The target was the oxygen regulatory protein NreC from Bacillota.

Target sequence: MLFDPGVTVKIVKAFNSINNEKQDKVEKDNDKLELLTAREKEVAKLIATGKSNKEICNLLFLTEGTVKNYVTRILEKLELNSRTELAVFISKGDI

Starting nanobody binder, numbered sequentially along the chain: DVQLQASGGGSVQAGGSLRLSCVASQNVSSFFGVGWYRQVPGSQRERVALIFDDRIYYAGSVEGRFTISRDNAKNSIYLQMNNLKPEDSAVYYCRAVTDNFYWGQGTQVTVSS

Modelled complex:
């Protein structure tokens, strides 16, 4: 960062470093969300609201096999181990 | 159902190399993903390497040292592990991602200093 030197610049850099750390974590989570297709995001949102696979089938006009494929793809892409972890992850993300 | 048979583990000195192999009972080209995970006792399994939708991902701790590959003709997935460190010691599992998750049995890798 090419700024004039001084105490104000040091304070701003320290503040930006703290905010950048939080922003970097959010960006990493949002980067993972960008791995999802539009349809995968749609399924993930429904899982996060507590919908069952059967309910998702009915809402999106999909077979249970297709919904299972989406669930495993989403969990693997996001490095999550459960639907509960997915629901938490989505509640924190901007999807 | 997918069955996975992992092999190639063993003991090696730090700085050494090992190659893990995993043979699948079905055509690996039909899977969404194939990968390698590892587990130290008392911890959760962690992802080491993944091929998913023809893209390759590595854990930061192994990037540059490990190489995942697959041979569709042999229905096999490999993990070439170079410049091994004691912290790489773990049970390694191969994994397939389809409409479900499938795991091979573990193969022990032990790296002595």
């Amino acid at each position: 960062m090419l700024f004039d030197p001084g105490v104000t610049v040091k304070i701003v850099k320290a503040f930006n470093s703290i905010n950048n750390e939080k922003q970097d974590k959010v960006e990493k989570d949002n980067d993972k969300l960008e791995l999802l297709t539009a349809r995968e995001k749609e399924v993930a949102k429904l899982i996060a609201t507590g919908k069952s696979n059967k309910e998702i089938c009915n809402l999106l006009f999909l077979t249970e096999g297709t919904v299972k494929n989406y669930v495993t793809r989403i969990l693997e892409k996001l490095e999550l181990n459960s639907r509960t972890e997915l629901a938490v992850f989505i509640s924190k993300g901007d999807i | 159902d997918v069955q996975l048979q992992a092999s190639g583990g063993g003991s090696v000195q730090a700085g050494g190399s090992l190659r893990l192999s995993c043979v699948a009972s079905q055509n690996v080209s039909s899977f969404f993903g194939v990968g390698w995970y590892r587990q130290v006792p008392g911890s959760q399994r962690e992802r080491v390497a993944l091929i998913f939708d023809d893209r390759i991902y590595y854990a930061g701790s192994v990037e540059g040292r490990f190489t995942i590959s697959r041979d569709n003709a042999k229905n096999s997935i490999y993990l070439q592990m170079n410049n091994l460190k004691p912290e790489d010691s773990a049970v390694y599992y191969c994994r397939a991602v389809t409409d479900n998750f499938y795991w091979g049995q573990g193969t022990q890798v032990t790296v002595s200093s």

All structures and outcomes here were predicted rather than measured, and real binding may differ.

## Variant 1

The binder received F32->V in CDR1 and F52->L in CDR2. F32 had rested against target N69 and R73, and F52 against target R73, E76 and K77. This variant was predicted to bind far more strongly than the starting design and became the running best.

Both smaller side chains kept those partners. Binder R95 gained packing against target E76, and binder D99 against target K68, although binder R47 lost its salt bridge to E76 and binder D53 approached the like-charged target E40. Less bulk may have let the binder settle better, but neither edit was tested alone.

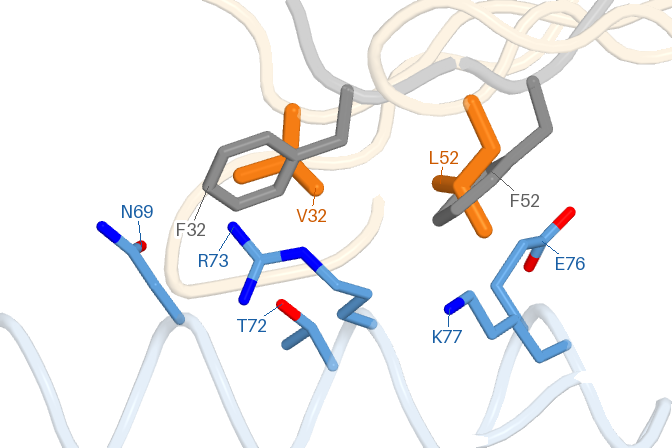
F32->V and F52->L beside target N69, R73, E76 and K77, with old side chains gray, new ones orange and target residues blue. Each close-up shows one of several predicted models, with close polar atoms joined by dashes; the text follows the consensus of the predictions, so the two can differ.

## Variant 2

L50->Y and F101->V changed a leucine touching target E76 and a CDR3 ring lying across target T72, L75 and E76. With these edits, the modelled binder held the target far less firmly. No reliable binding arrangement emerged. Crowding at position 50 or lost nonpolar surface at 101 could have been responsible.

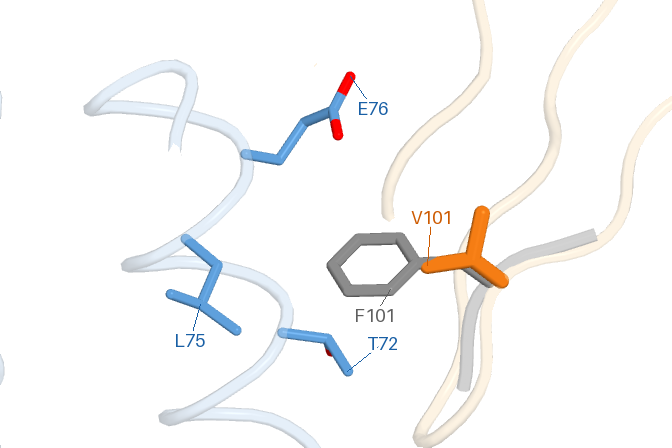
F101->V, overlaid on the earlier pose, near target T72, L75 and E76.

## Variant 3

R95->Y and D99->H altered CDR3. R95 had formed a salt bridge with target E76, while D99 had touched target K68 and made a backbone hydrogen bond to target N69. The predicted result was a large loss of binding, with the binder's placement left uncertain. Removing charges that complemented E76 and K68 was a plausible cause.

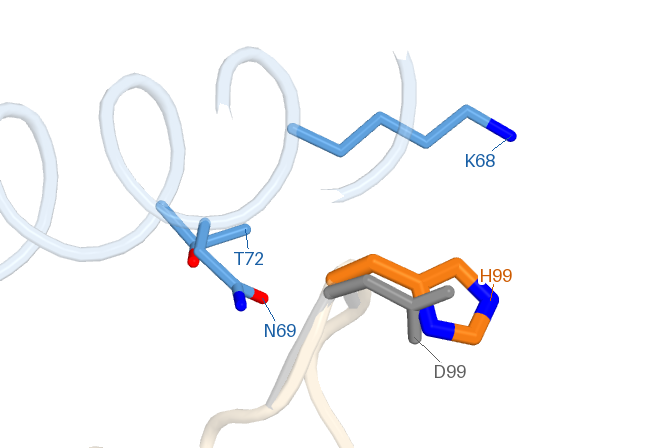
D99->H, overlaid on the earlier pose, near target K68, N69 and T72.

## Variant 4

L52->M replaced the leucine nestled against target R73, E76 and K77. The change seemed to do little to predicted binding, and leucine was retained. Methionine reached the same residues, although the binder shifted and its F101 lost touch with target E76. Either flexible, nonpolar side chain apparently suited the hydrocarbon stems of these charged residues.

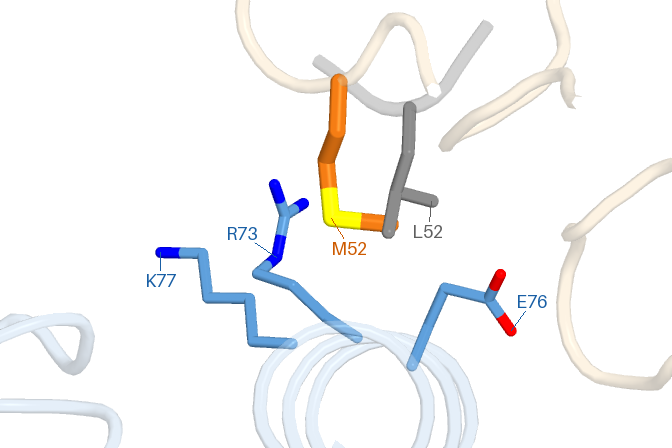
L52->M beside target R73, E76 and K77.

## Variant 5

L52->Y put an aromatic ring where leucine had met target R73, E76 and K77. Computed binding weakened sharply relative to the running best, and no dependable complex was obtained. The rigid ring or its hydroxyl probably fitted poorly in a space that accepted leucine and methionine.

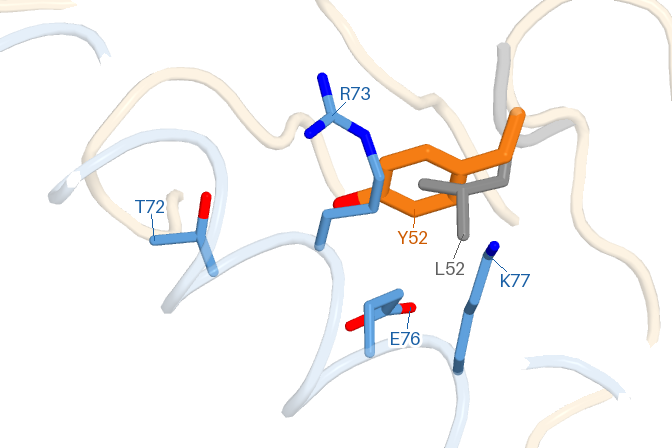
L52->Y, overlaid on the earlier pose, near target R73, E76 and K77.

## Variant 6

D53->K and Y57->Q replaced an aspartate salt-bridged to target R73 and a tyrosine leaning on target L35. The variant was predicted to be a much weaker binder than the running best and could not be placed with confidence. Lysine may have repelled R73, while glutamine may have covered L35 less well.

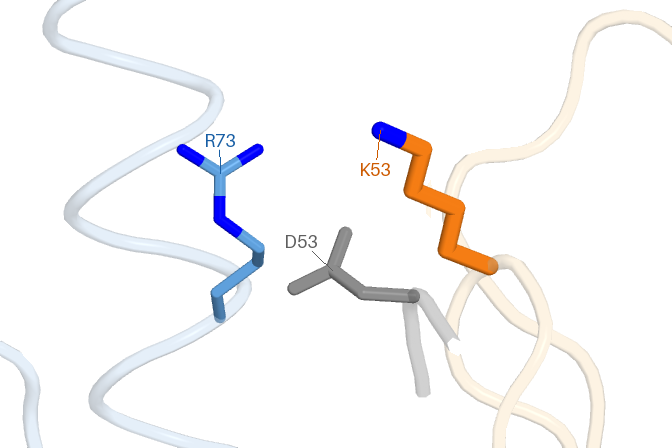
D53->K beside target R73.

## Variant 7

L52->E, V97->H and F101->R changed three nonpolar residues surrounding target E76. L52 had also contacted target R73 and K77, V97 target T72, and F101 target T72 and L75. With these edits, the binder's predicted hold was far looser and its position unclear. Burying polar groups, including an acid near E76, was probably costly.

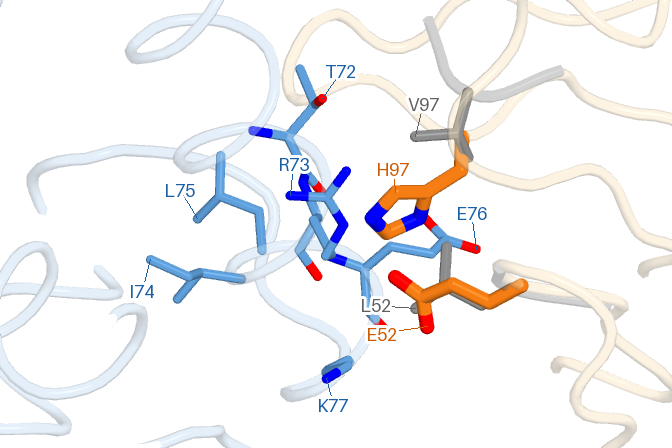
L52->E and V97->H, overlaid on the earlier pose, near target T72, R73, E76 and K77.

## Variant 8

L52->H, Y57->N and F101->Y were combined. L52 had adjoined target R73, E76 and K77, Y57 target L35, and F101 target T72, L75 and E76. Adopting them brought a large computed loss of binding and no trustworthy interface. Each edit added polarity at a packing contact, which may explain the loss.

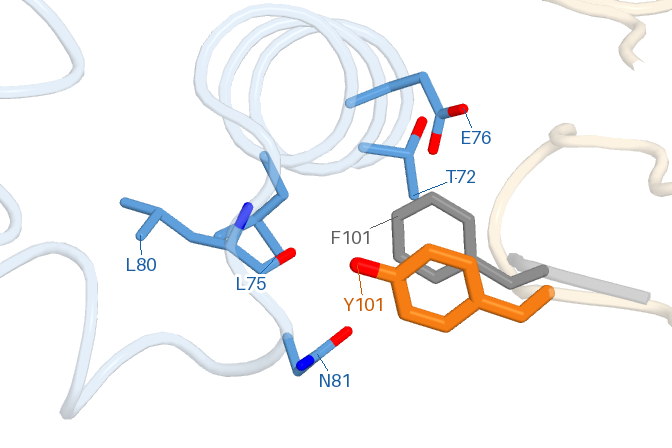
F101->Y, overlaid on the earlier pose, near target T72, L75 and E76.

## Variant 9

R55->I and T98->N replaced an arginine that grazed target L35 and a threonine with a backbone hydrogen bond to target T72. The pair seemed to hurt predicted binding.

N98 kept that bond, but I55 found no steady partner. As the binder shifted, its V32 traded target N69 for T72, its D99 left target K68, and its R47 bonded to the backbone of target K77. These mixed changes did not identify a cause.

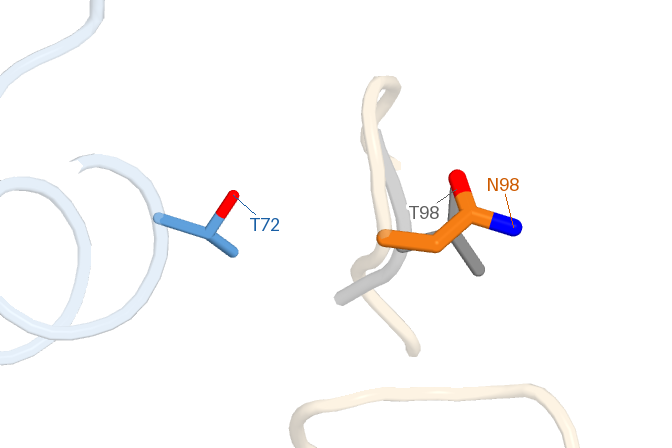
T98->N beside target T72, with the old binder overlaid on the new pose.

## Variant 10

D54->P changed a CDR2 residue with no lasting target contact. Predicted binding improved, and this variant became the running best.

P54 also lacked a steady partner, but the binder moved. Its D53 exchanged the salt bridge with target R73 for a backbone hydrogen bond and no longer sat close to target E40. Proline restricts the backbone, so it may have helped indirectly by shaping the loop and easing charge repulsion.

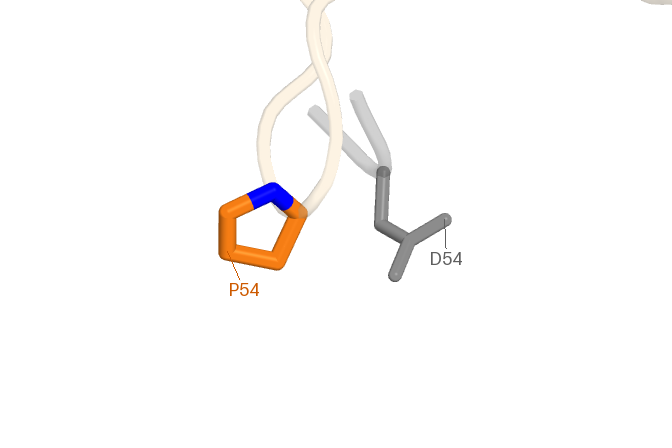
D54->P, with no target residue near enough to be drawn.

## Variant 11

I56->T and Y57->W altered an isoleucine with no stable target contact and the tyrosine against target L35. The variant was a weaker predicted binder than the running best. W57 still met L35 and T56 remained unengaged, so the contacts did not explain the decline.

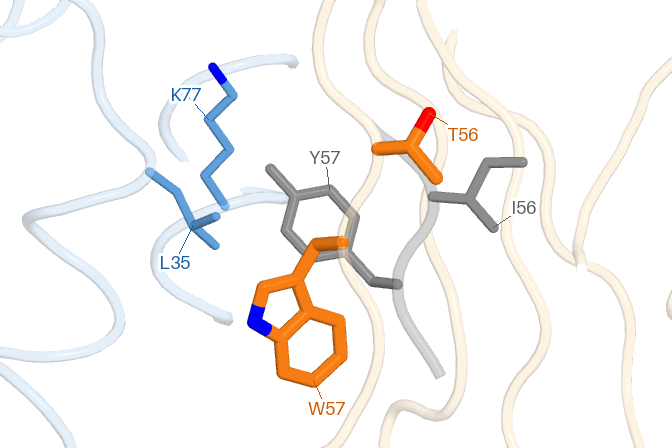
I56->T and Y57->W near target L35 and K77.

## Variant 12

D53->G removed the side chain from a residue that made a backbone hydrogen bond to target R73. With glycine, the binder was expected to hold the target much less firmly, and its placement became unreliable. Glycine can still form backbone bonds, so added loop flexibility or lost negative charge near R73 may have been responsible.

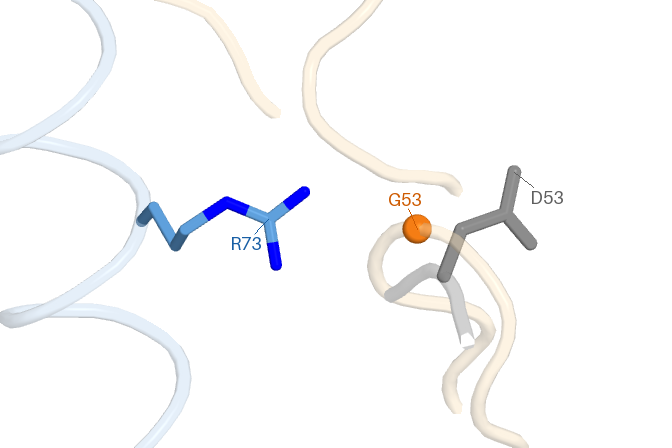
D53->G, overlaid on the earlier pose, near target R73.

## Variant 13

L52->M, R55->P and I56->T reworked CDR2. L52 had contacted target R73 and K77, R55 had brushed target L35, and I56 had lacked a steady partner. The result was an improvement in predicted binding, and all three edits entered the running best.

M52 lay against target R73, E76 and K77 and made a backbone hydrogen bond to R73. P55 settled onto target L35, while T56 stayed unengaged. Binder P54 reached target T37 and took over binder D53's backbone bond to R73, and binder R47 bonded to the backbone of target K77. Because L52->M had earlier been neutral, loop shaping by a second proline was a plausible, though unisolated, explanation.

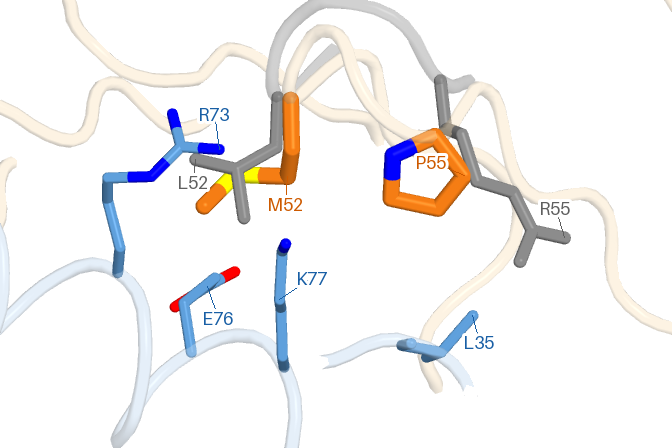
L52->M and R55->P beside target L35, R73, E76 and K77.

## Variant 14

M52->S, P54->Q and V97->H were made together. M52 had engaged target R73, E76 and K77, P54 target T37, R73 and K77, and V97 target T72 and E76. The combination seemed to hurt modelled binding badly, leaving no well-defined complex. Lost nonpolar packing and a looser CDR2 could both have contributed.

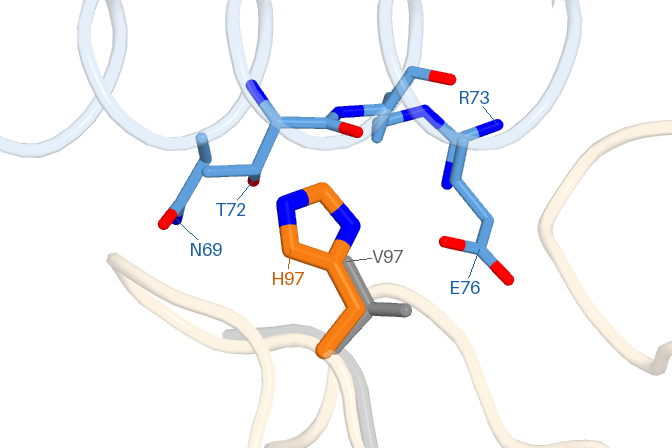
V97->H, overlaid on the earlier pose, near target N69, T72, R73 and E76.

## Variant 15

V32->S, M52->V and P55->M changed the valine against target N69 and R73, the methionine across target R73, E76 and K77, and the proline on target L35. Predicted binding fell far below that of the running best, with no credible arrangement. Serine and valine may have been too small to preserve packing, and losing proline may have relaxed the loop.

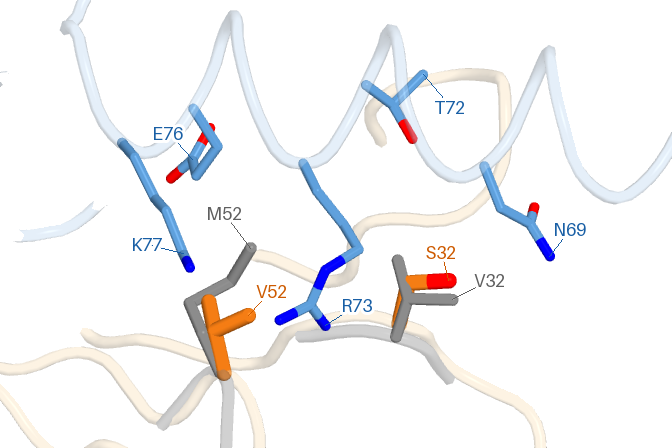
V32->S and M52->V, overlaid on the earlier pose, near target N69, R73, E76 and K77.

## Variant 16

P55->W and F101->N replaced the proline on target L35 and the ring covering target T72, L75 and E76. This variant was computed to be a far weaker binder than the running best.

W55 touched target L35 and K77, but N101 made no steady contact. Binder P54 lost target T37 and its backbone bonds to target R73 and K77. New contacts from binder V32 to target T72 and binder D53 to target R73 apparently could not offset the missing ring and disturbed loop.

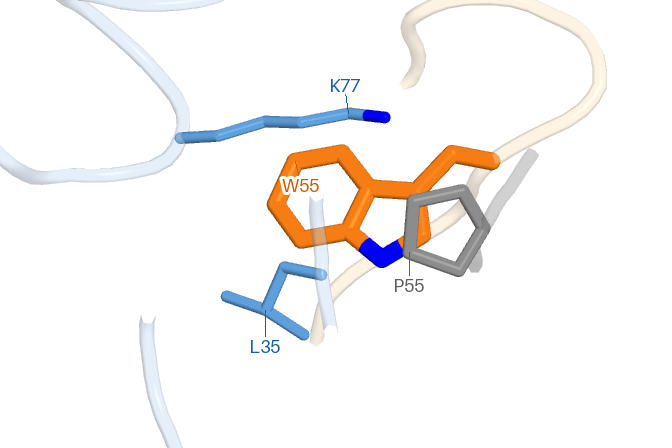
P55->W beside target L35 and K77.

## Variant 17

V32->F and P54->D restored starting residues, alongside Y57->E. V32 had engaged target N69 and R73, and P54 target T37, R73 and K77, whereas Y57 no longer had a steady partner. With these edits, the modelled binder held the target far more weakly and had no reliable position. Renewed bulk at 32 and lost rigidity at 54 were possible causes, as was the added negative charge.

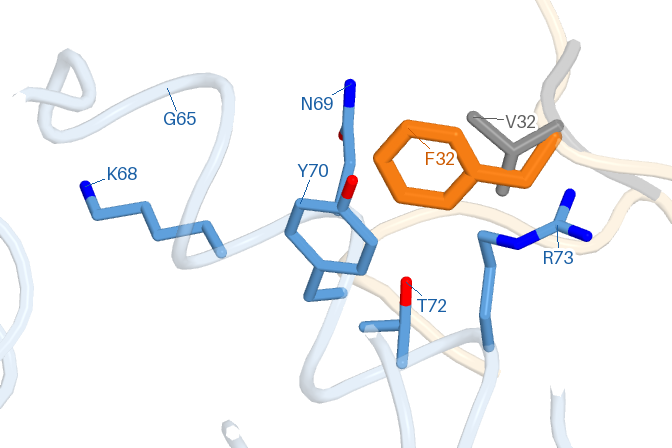
V32->F, overlaid on the earlier pose, near target K68, N69, T72 and R73.

## Variant 18

T98->Y and F101->N replaced the threonine backbone-bonded to target T72 and the phenylalanine against target T72, L75 and E76. The predicted result was a severe loss of binding, with no convincing interface. Both variants containing F101->N fared poorly, suggesting that the ring mattered, although that edit was never isolated.

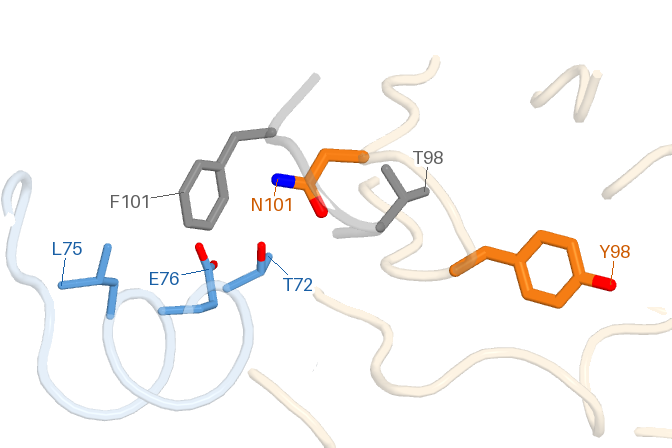
T98->Y and F101->N beside target T72, L75 and E76.

## The final design and what the predictions favored

Variant 13 was the best overall, with far stronger predicted binding than the start and a confidently modelled interface. It carried F32->V, F52->M (by way of leucine), D54->P, R55->P and I56->T.

Final sequence: DVQLQASGGGSVQAGGSLRLSCVASQNVSSFVGVGWYRQVPGSQRERVALIMDPPTYYAGSVEGRFTISRDNAKNSIYLQMNNLKPEDSAVYYCRAVTDNFYWGQGTQVTVSS

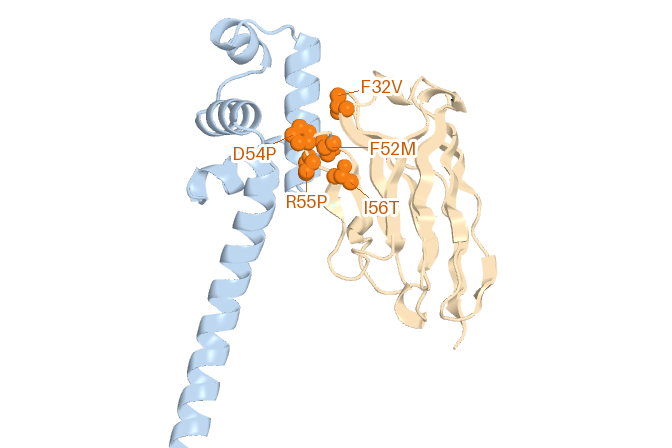
The whole final complex, with the target pale blue, the binder pale orange and side chains that differ from the start as orange spheres.

The predictions favored a binder that combined nonpolar packing with polar anchors along the target helix from K68 to K77. Target E76 was central, taking a salt bridge from binder R95, a hydrogen bond from binder Y37, and packing from binder L50, M52, V97 and F101. Binder R47 paired with target E79, while binder T98 and D99 made backbone bonds to target T72 and N69, respectively. Y37 and R47 were never edited, so their importance was inferred from contacts alone.

On the binder, the favored side chains were compact valines at 32 and 97, leucine or methionine at 52, aspartate at 53, prolines at 54 and 55 facing target T37 and L35, and phenylalanine at 101. Single edits argued most directly against tyrosine at 52 and glycine at 53. Combined edits suggested also avoiding polar replacements at the nonpolar contacts, removal of the charges at 95 and 99, and loss of the CDR2 prolines.